# Side-chain changes in a minibinder designed against Immunity protein 48

The target was Immunity protein 48, of which the sequence shown may be a single domain.

Target sequence: MKELGKKGDKKELGKEEDKKEFRTDELENDAILAAAASELEQMVNQVCERIGTPLHETTELQRQVLAAFGFGAVYSITHRDRLTEPQAHALSIRMLIKPFNYSEQQAVDFVDDLIRVASNEETHPVMNTIIHRGINGHVQFVQEDHEALGRNIQEILDAVQQ

Starting minibinder: MNVEEIFKEFFENFTEEEKEKLRKALEEHVPRDEFDELLFSILERVAKETGNEEGYKKLKEADLSGFAKMNVRFMLALEDAKKQQ

Modelled complex:
Amino acid sequence: MKELGKKGDKKELGKEEDKKEFRTDELENDAILAAAASELEQMVNQVCERIGTPLHETTELQRQVLAAFGFGAVYSITHRDRLTEPQAHALSIRMLIKPFNYSEQQAVDFVDDLIRVASNEETHPVMNTIIHRGINGHVQFVQEDHEALGRNIQEILDAVQQ
Amino acid sequence: MNVEEIFKEFFENFTEEEKEKLRKALEEHVPRDEFDELLFSILERVAKETGNEEGYKKLKEADLSGFAKMNVRFMLALEDAKKQQ
Repeated sequence: MKELGKKGDKKELGKEEDKKEFRTDELENDAILAAAASELEQMVNQVCERIGTPLHETTELQRQVLAAFGFGAVYSITHRDRLTEPQAHALSIRMLIKPFNYSEQQAVDFVDDLIRVASNEETHPVMNTIIHRGINGHVQFVQEDHEALGRNIQEILDAVQQ
Repeated sequence: MNVEEIFKEFFENFTEEEKEKLRKALEEHVPRDEFDELLFSILERVAKETGNEEGYKKLKEADLSGFAKMNVRFMLALEDAKKQQ
């Protein structure tokens, strides 16, 4: 009985090591995404502070521009932190739901479009430019160059409404 | 004219009823195939009424169908922003 229990314990230990390994990976993935999502929220808040408009008071046009800008930041974080494509996709959807308050279905639709536009300027040059400006915006945010970040996004908002 | 400029020109000829149909379809999250059919039926009407069949052909060839929701969502937002001015 003890040898059978010990053999069972060894199998359970192996299963526990497998569960621990799987759980550890899941916890690390959740932490990585949570930290990135928090960083994106902080950047969006800083952007809204610089343009003088709280996110909930933005027009739909402003919200779409800020969302595409934020998608550029996701691209920047993805390269910095070597996120997988599923992680980057999940992060993008998460950002559009909070802080941008799109529904889950809207967020999925918008992210799918943003991904395609990022790789194909011809179909939407304006949104492609905004995404690329968002890459630079993330760098400006990390460097705490809030004046440059504010000029970056304000120039976009002004140009889009011209 | 690039694809974005062509689409803007067509959009300026959409009726208010057509714009509302598109807005409702976006709000209801209709499948992309269904949305594309609605959009391209409107684009075809505009092409026939304006005589701009070449623009319509370019929009069809540009694979706009894969990005139709984004283009419409952006143009509706842009129009709404201009009305606030």

All structures and binding effects described here were predicted by computation, and none was measured.

## 1. p.Phe67Thr

The change p.Phe67Thr gave a large predicted gain over the starting design and was carried forward as the working design. In binder helix 5, Phe67 had rested against target Arg116, Val117 and Thr123. Threonine kept Arg116 and Thr123 but not Val117, and binder Glu4 lost its hydrogen bond to the backbone of target Val126. These losses did not explain the gain, although a small polar residue may have suited its polar neighbours better than a bulky ring.

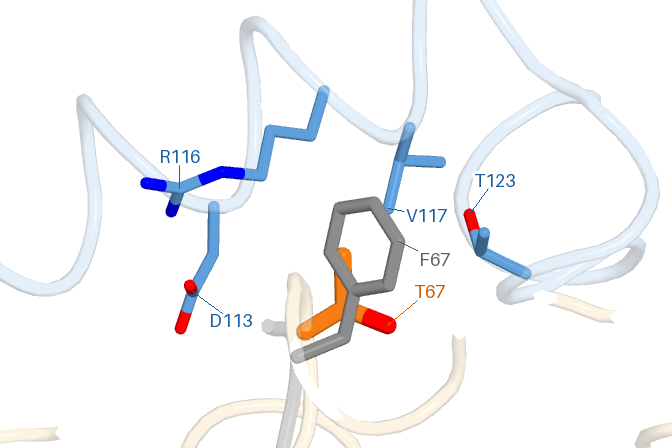
Binder p.Phe67Thr beside target Asp113, Arg116, Val117 and Thr123, with the old side chain in gray, the new one in orange and target residues in blue. Each close-up shows one of several predicted models, with close polar atoms joined by dashes; the discussion ignores those that don't recur across predictions.

## 2. p.Lys69Leu

With p.Lys69Leu, the binder ranked worse, and the working design was retained. Lys69, in helix 5, had formed a salt bridge with target Asp109. Leucine still lay against that aspartate but offered it no opposite charge, which probably caused the loss. Binder Glu4 gained contact with target His124 and recovered its bond to the Val126 backbone, evidently without compensating.

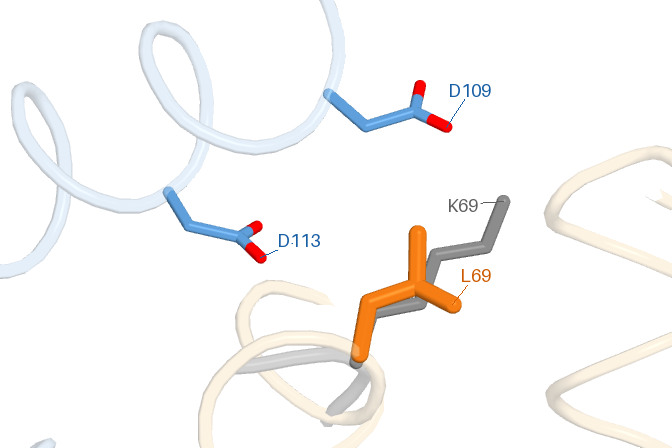
Binder p.Lys69Leu with target Asp109 and Asp113.

## 3. p.Leu78Met

The change p.Leu78Met left the ranking essentially unchanged and was not adopted. Leu78, further along helix 5, had only grazed target Leu61 and Val160, whereas methionine settled more fully against Leu61. The two sizeable hydrophobic side chains appeared interchangeable at this edge of the interface.

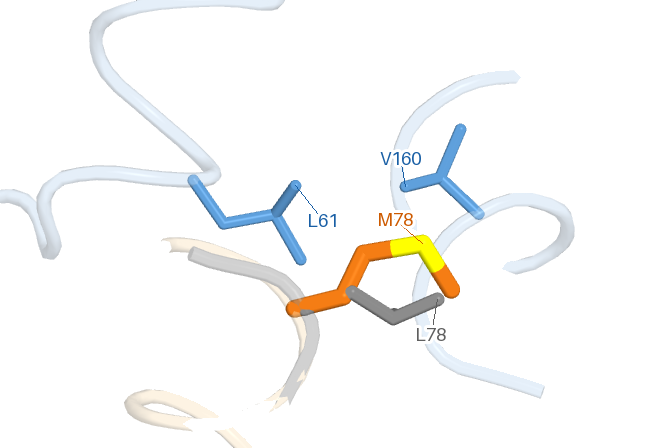
Binder p.Leu78Met with target Leu61 and Val160.

## 4. p.Glu4Ile

A predicted loss followed p.Glu4Ile, so glutamate stayed. From binder helix 1, Glu4 had lain against target Pro125 and Val126; isoleucine instead met His124 and Pro125. The shorter, nonpolar side chain may have been penalized for giving up Val126, or for being unable to hydrogen-bond in this partly polar region.

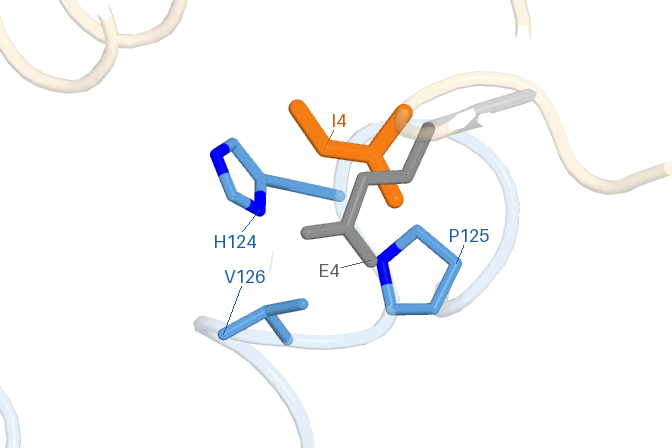
Binder p.Glu4Ile with target His124, Pro125 and Val126.

## 5. p.Leu78Asn

The change p.Leu78Asn was predicted to destabilize the complex and was set aside. Asparagine replaced leucine's light contacts with target Leu61 and Val160 by a hydrogen bond to the Val160 backbone, and binder Glu4 again bonded to the target Val126 backbone. The added bonds did not improve the ranking, perhaps because a small amide covered these greasy target side chains less well than leucine.

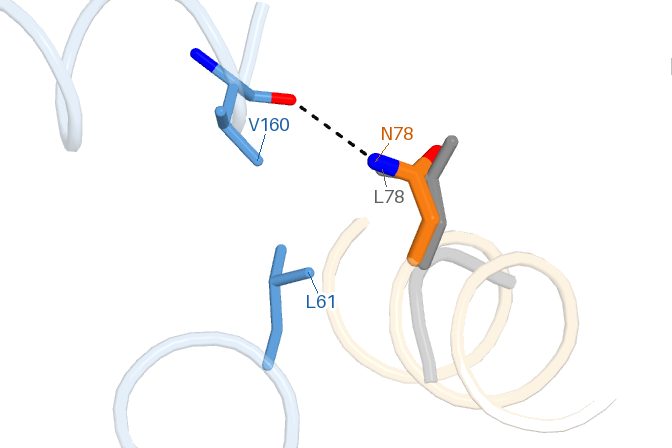
Binder p.Leu78Asn near target Leu61 and Val160.

## 6. p.Asn2Ile/p.Met70Tyr

The pair p.Asn2Ile/p.Met70Tyr ranked far worse than the working design and was discarded. Binder Asn2, in a loop, had made no lasting target contact, and isoleucine only brushed target Pro125. Met70, in helix 5, had nestled among target Phe110, Asp113, Leu114, Val117, His124 and Met127. Tyrosine retained the backbone hydrogen bond with Asp113 but lost the hydrophobic Phe110, Leu114 and Val117.

Nearby, target His124 gained contact and a hydrogen bond with binder Thr67 while losing binder Phe74. A poor fit of the rigid tyrosine ring seemed the likelier cause, although the two changes were not separated.

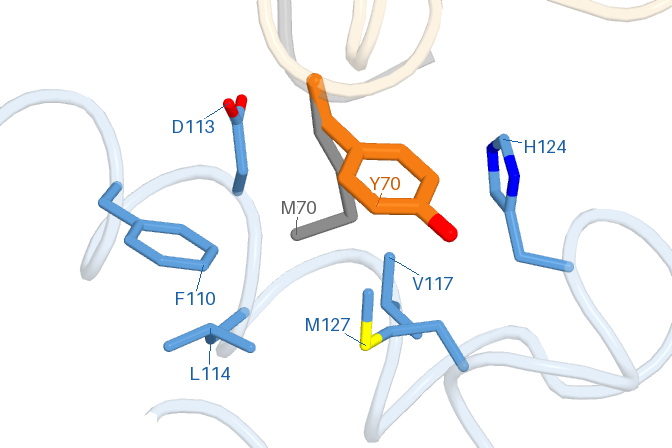
Binder p.Met70Tyr among target Phe110, Asp113, Leu114, Val117, His124 and Met127.

## 7. p.Leu78Ala

The change p.Leu78Ala produced a predicted loss, and leucine was kept. Alanine sat against target Leu61 but no longer reached Val160, while binder Glu4 regained its bond to the target Val126 backbone. The contacts offered little explanation, given how lightly leucine had touched either residue. Together with the methionine and asparagine results, the loss suggested that hydrophobic bulk was useful here, at least in this background.

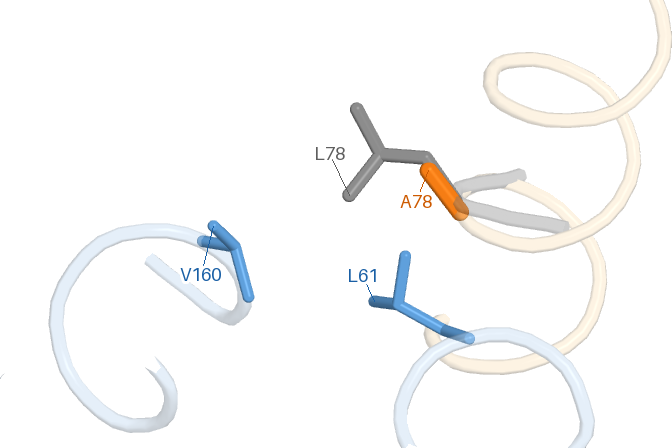
Binder p.Leu78Ala beside target Leu61 and Val160.

## 8. p.Glu4Gln/p.Phe74Trp

Together, p.Glu4Gln/p.Phe74Trp were predicted to stabilize the complex, and both entered the working design. Glu4 had contacted target Pro125 and Val126; glutamine lay against His124 and Val126 and hydrogen-bonded to His124 and the Val126 backbone. Unlike a carboxylate, its amide could donate as well as accept such bonds.

In binder helix 5, Phe74 had contacted target Leu61, His124, Met127 and Val160. Tryptophan kept these and extended to Gln64, Val65 and Val126, apparently filling a mostly hydrophobic pocket more completely. Binder Leu78 also closed onto target Leu61. Either change could have helped, and neither could be credited alone.

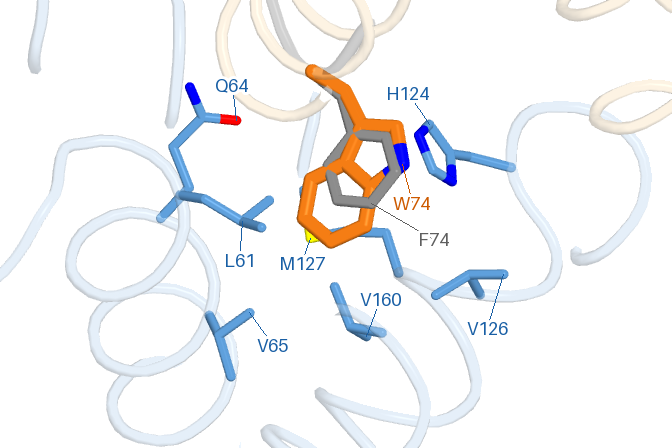
Binder p.Phe74Trp among target Leu61, Gln64, Val65, His124, Val126, Met127 and Val160.

## 9. p.Lys69Asn

The variant p.Lys69Asn ranked worse and was not carried forward. The salt bridge from binder Lys69 to target Asp109 disappeared, and the shorter, neutral asparagine made only glancing contact with target Asp113. Since leucine had also lost ground here, the acidic surface seemed to need a positive charge, with polarity alone being insufficient.

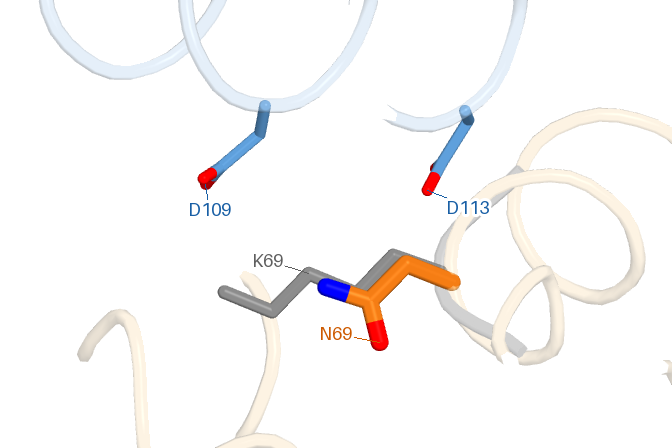
Binder p.Lys69Asn with target Asp109 and Asp113.

## 10. p.Trp74Ser

The change p.Trp74Ser brought a large predicted loss, leaving the working design as it was. Tryptophan had spanned target Leu61, Gln64, Val65, His124, Val126, Met127 and Val160. With serine, the binder could not be placed reliably on the target, so no new contacts could be assigned. Emptying the pocket had presumably removed a principal anchor.

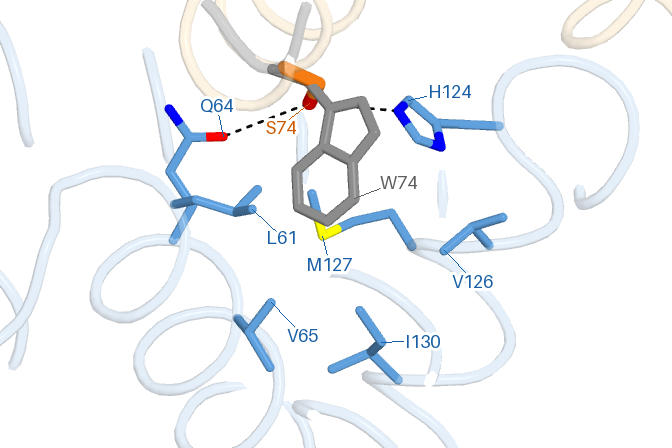
Binder p.Trp74Ser with target Leu61, Gln64, Val65, His124, Val126, Met127 and Ile130.

## 11. p.Met70Phe

Introducing p.Met70Phe was predicted to destabilize the complex strongly, and methionine was retained. Phenylalanine preserved the contacts with target Phe110, Asp113, Val117, His124 and Met127, as well as the backbone hydrogen bond with Asp113. Only Leu114 dropped away, which hardly accounted for so large an effect. As with tyrosine, a flat, rigid ring may have fitted poorly in a space to which the flexible methionine could adapt.

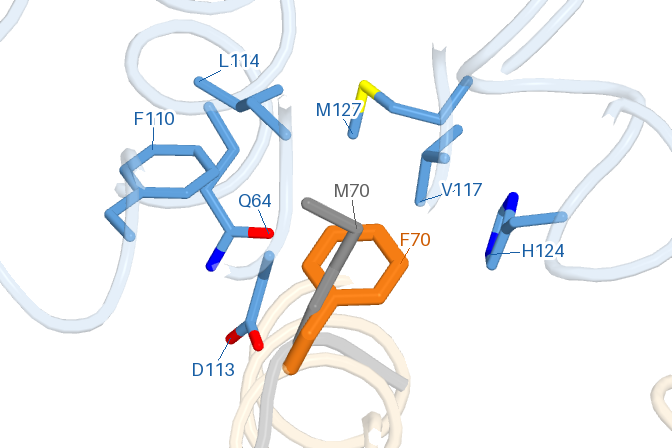
Binder p.Met70Phe among target Phe110, Asp113, Leu114, Val117, His124 and Met127.

## 12. p.Asn71His

With p.Asn71His, the binder ranked better and became the new working design. Asn71, in helix 5, had hydrogen-bonded to the backbone of target Thr123. Histidine maintained that bond and also came to rest against target His124. The gain plausibly arose because its ring added contact surface without sacrificing the polar interaction.

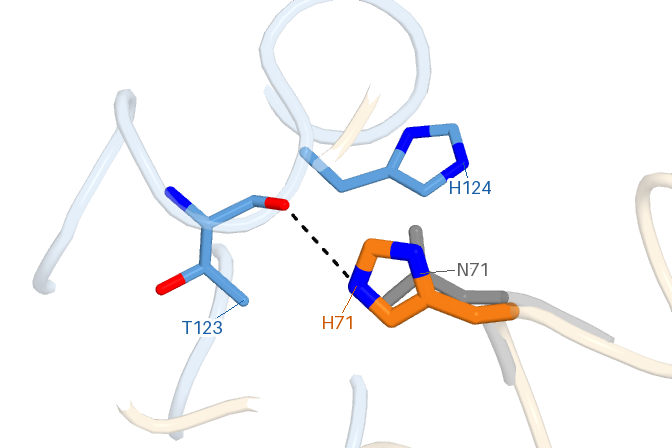
Binder p.Asn71His beside target Thr123 and His124.

## 13. p.Gln4Tyr/p.Leu78Ala

The combination p.Gln4Tyr/p.Leu78Ala ranked about level with the working design and did not replace it. Tyrosine kept glutamine's packing against target His124, Pro125 and Val126 but lost the hydrogen bonds to His124 and the Val126 backbone. Its own backbone bonded to that of target Thr123, which binder Val3 now also touched. Alanine, like Leu78, contacted target Leu61.

Because p.Leu78Ala alone had ranked worse, tyrosine may have offset a cost. Alternatively, position 78 may have mattered less once Trp74 was present.

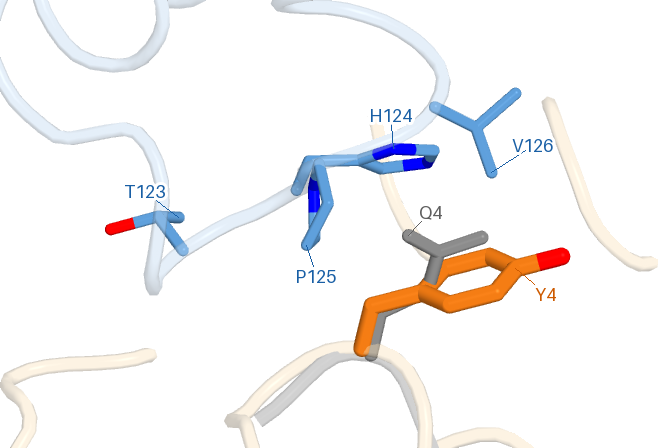
Binder p.Gln4Tyr with target Thr123, His124, Pro125 and Val126.

## 14. p.Asn2Asp/p.Lys69Glu

A large predicted loss accompanied p.Asn2Asp/p.Lys69Glu, and neither change was kept. Binder Asn2 by now rested on target Pro125, and aspartate did the same. At position 69, glutamate replaced the salt bridge to target Asp109 with a close approach of negative charges. Binder Arg32 also lost its salt bridge and backbone-directed hydrogen bond to Asp109, and binder Leu78 left target Leu61. Repulsion was the likely cause, consistent with the earlier lysine replacements, but a contribution from Asp2 could not be excluded.

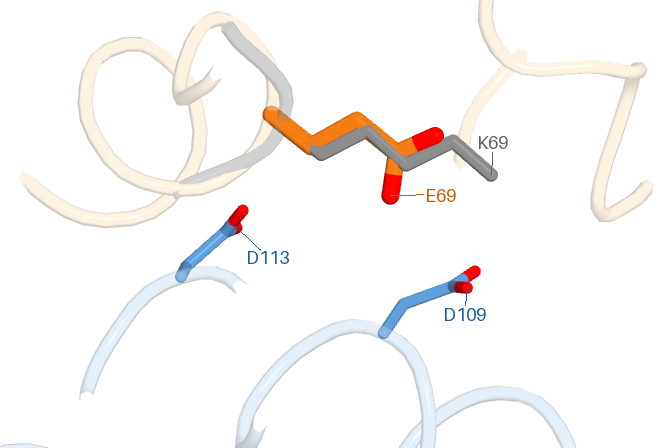
Binder p.Lys69Glu near target Asp109 and Asp113.

## 15. p.Gly66His

The change p.Gly66His was roughly neutral in the prediction, so glycine remained. Gly66, in helix 5, had only skirted target Asp113 and Arg116, whereas histidine lay against Arg116. The site evidently had room for a ring, but leaning on a flexible arginine seemed to add little.

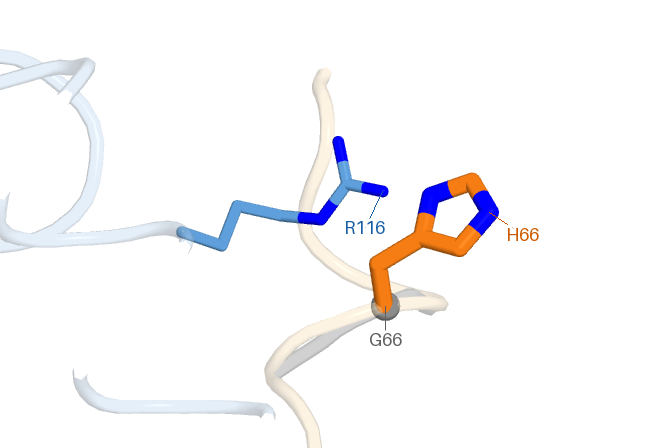
Binder p.Gly66His beside target Arg116.

## 16. p.Gln4Ser/p.Arg32Asn

The pair p.Gln4Ser/p.Arg32Asn ranked worse, and the working design stood. Serine touched only target His124, losing glutamine's hydrogen bonds and its contacts with Pro125 and Val126. From binder helix 3, Arg32 had formed salt bridges with target Asp109 and Asp113 and a hydrogen bond to the Asp109 backbone; asparagine held no persistent target contact.

Binder Val3 gained contact with target Thr123, and binder Arg73 paired with target Asp113, without restoring the ranking. Both new side chains were probably too short, and asparagine also lacked the charge, but their shares of the loss were unresolved.

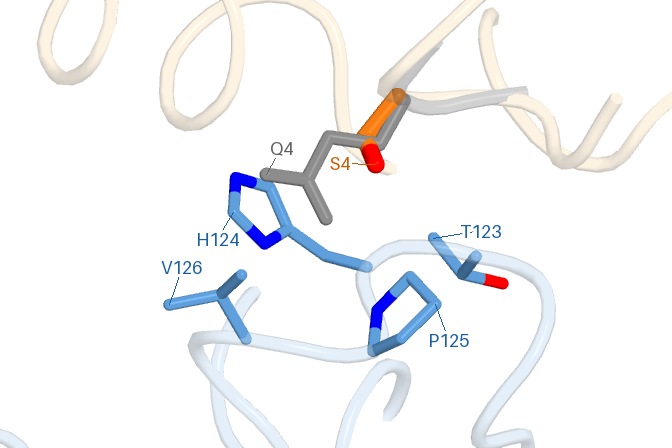
Binder p.Gln4Ser with target Thr123, His124, Pro125 and Val126.

## Final design and predicted preferences of the target

The best design was the one reached at step 12, carrying p.Glu4Gln/p.Phe67Thr/p.Asn71His/p.Phe74Trp. It ranked far better than the starting design, and its interface was predicted with confidence.

Final minibinder: MNVQEIFKEFFENFTEEEKEKLRKALEEHVPRDEFDELLFSILERVAKETGNEEGYKKLKEADLSGTAKMHVRWMLALEDAKKQQ

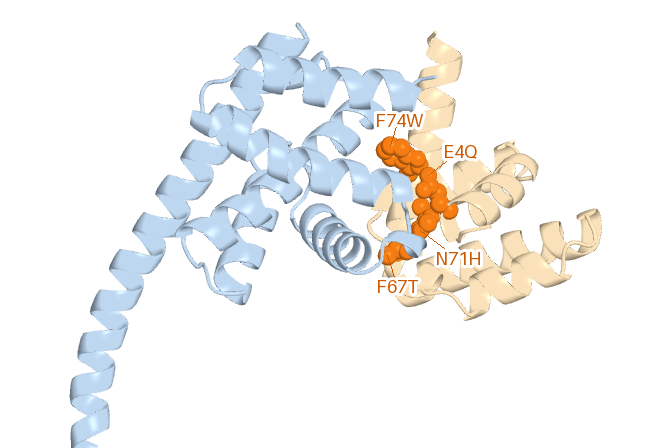
The whole final complex, with the target in pale blue, the binder in pale orange and side chains that differ from the start as orange spheres.

The predictions favored an interface anchored by binder helix 5. Position 74 called for a large aromatic side chain in the pocket lined by target Leu61, Val65, Val126, Met127, Ile130 and Val160, with tryptophan present in the best design. Position 70 favored flexible methionine against target Phe110, Val117 and Met127. Beside these anchors, threonine was much preferred to phenylalanine at position 67, and histidine to asparagine at position 71, next to target Thr123 and His124.

The acidic patch of target Asp109 and Asp113 favored long, positively charged binder residues: lysine at position 69 and, on less direct evidence, arginine at position 32. Position 4 appeared best served by a long side chain with a polar end, such as glutamine or possibly tyrosine, lying along target His124 to Val126. Leucine and methionine served equally at position 78, as did glycine and histidine at position 66.

The predictions argued most strongly against a small polar residue at binder position 74, an aromatic ring at 70 and, probably, a negative charge at 69. They also disfavored neutral residues at 69, isoleucine at 4 and, at least alongside Phe74, small side chains at 78.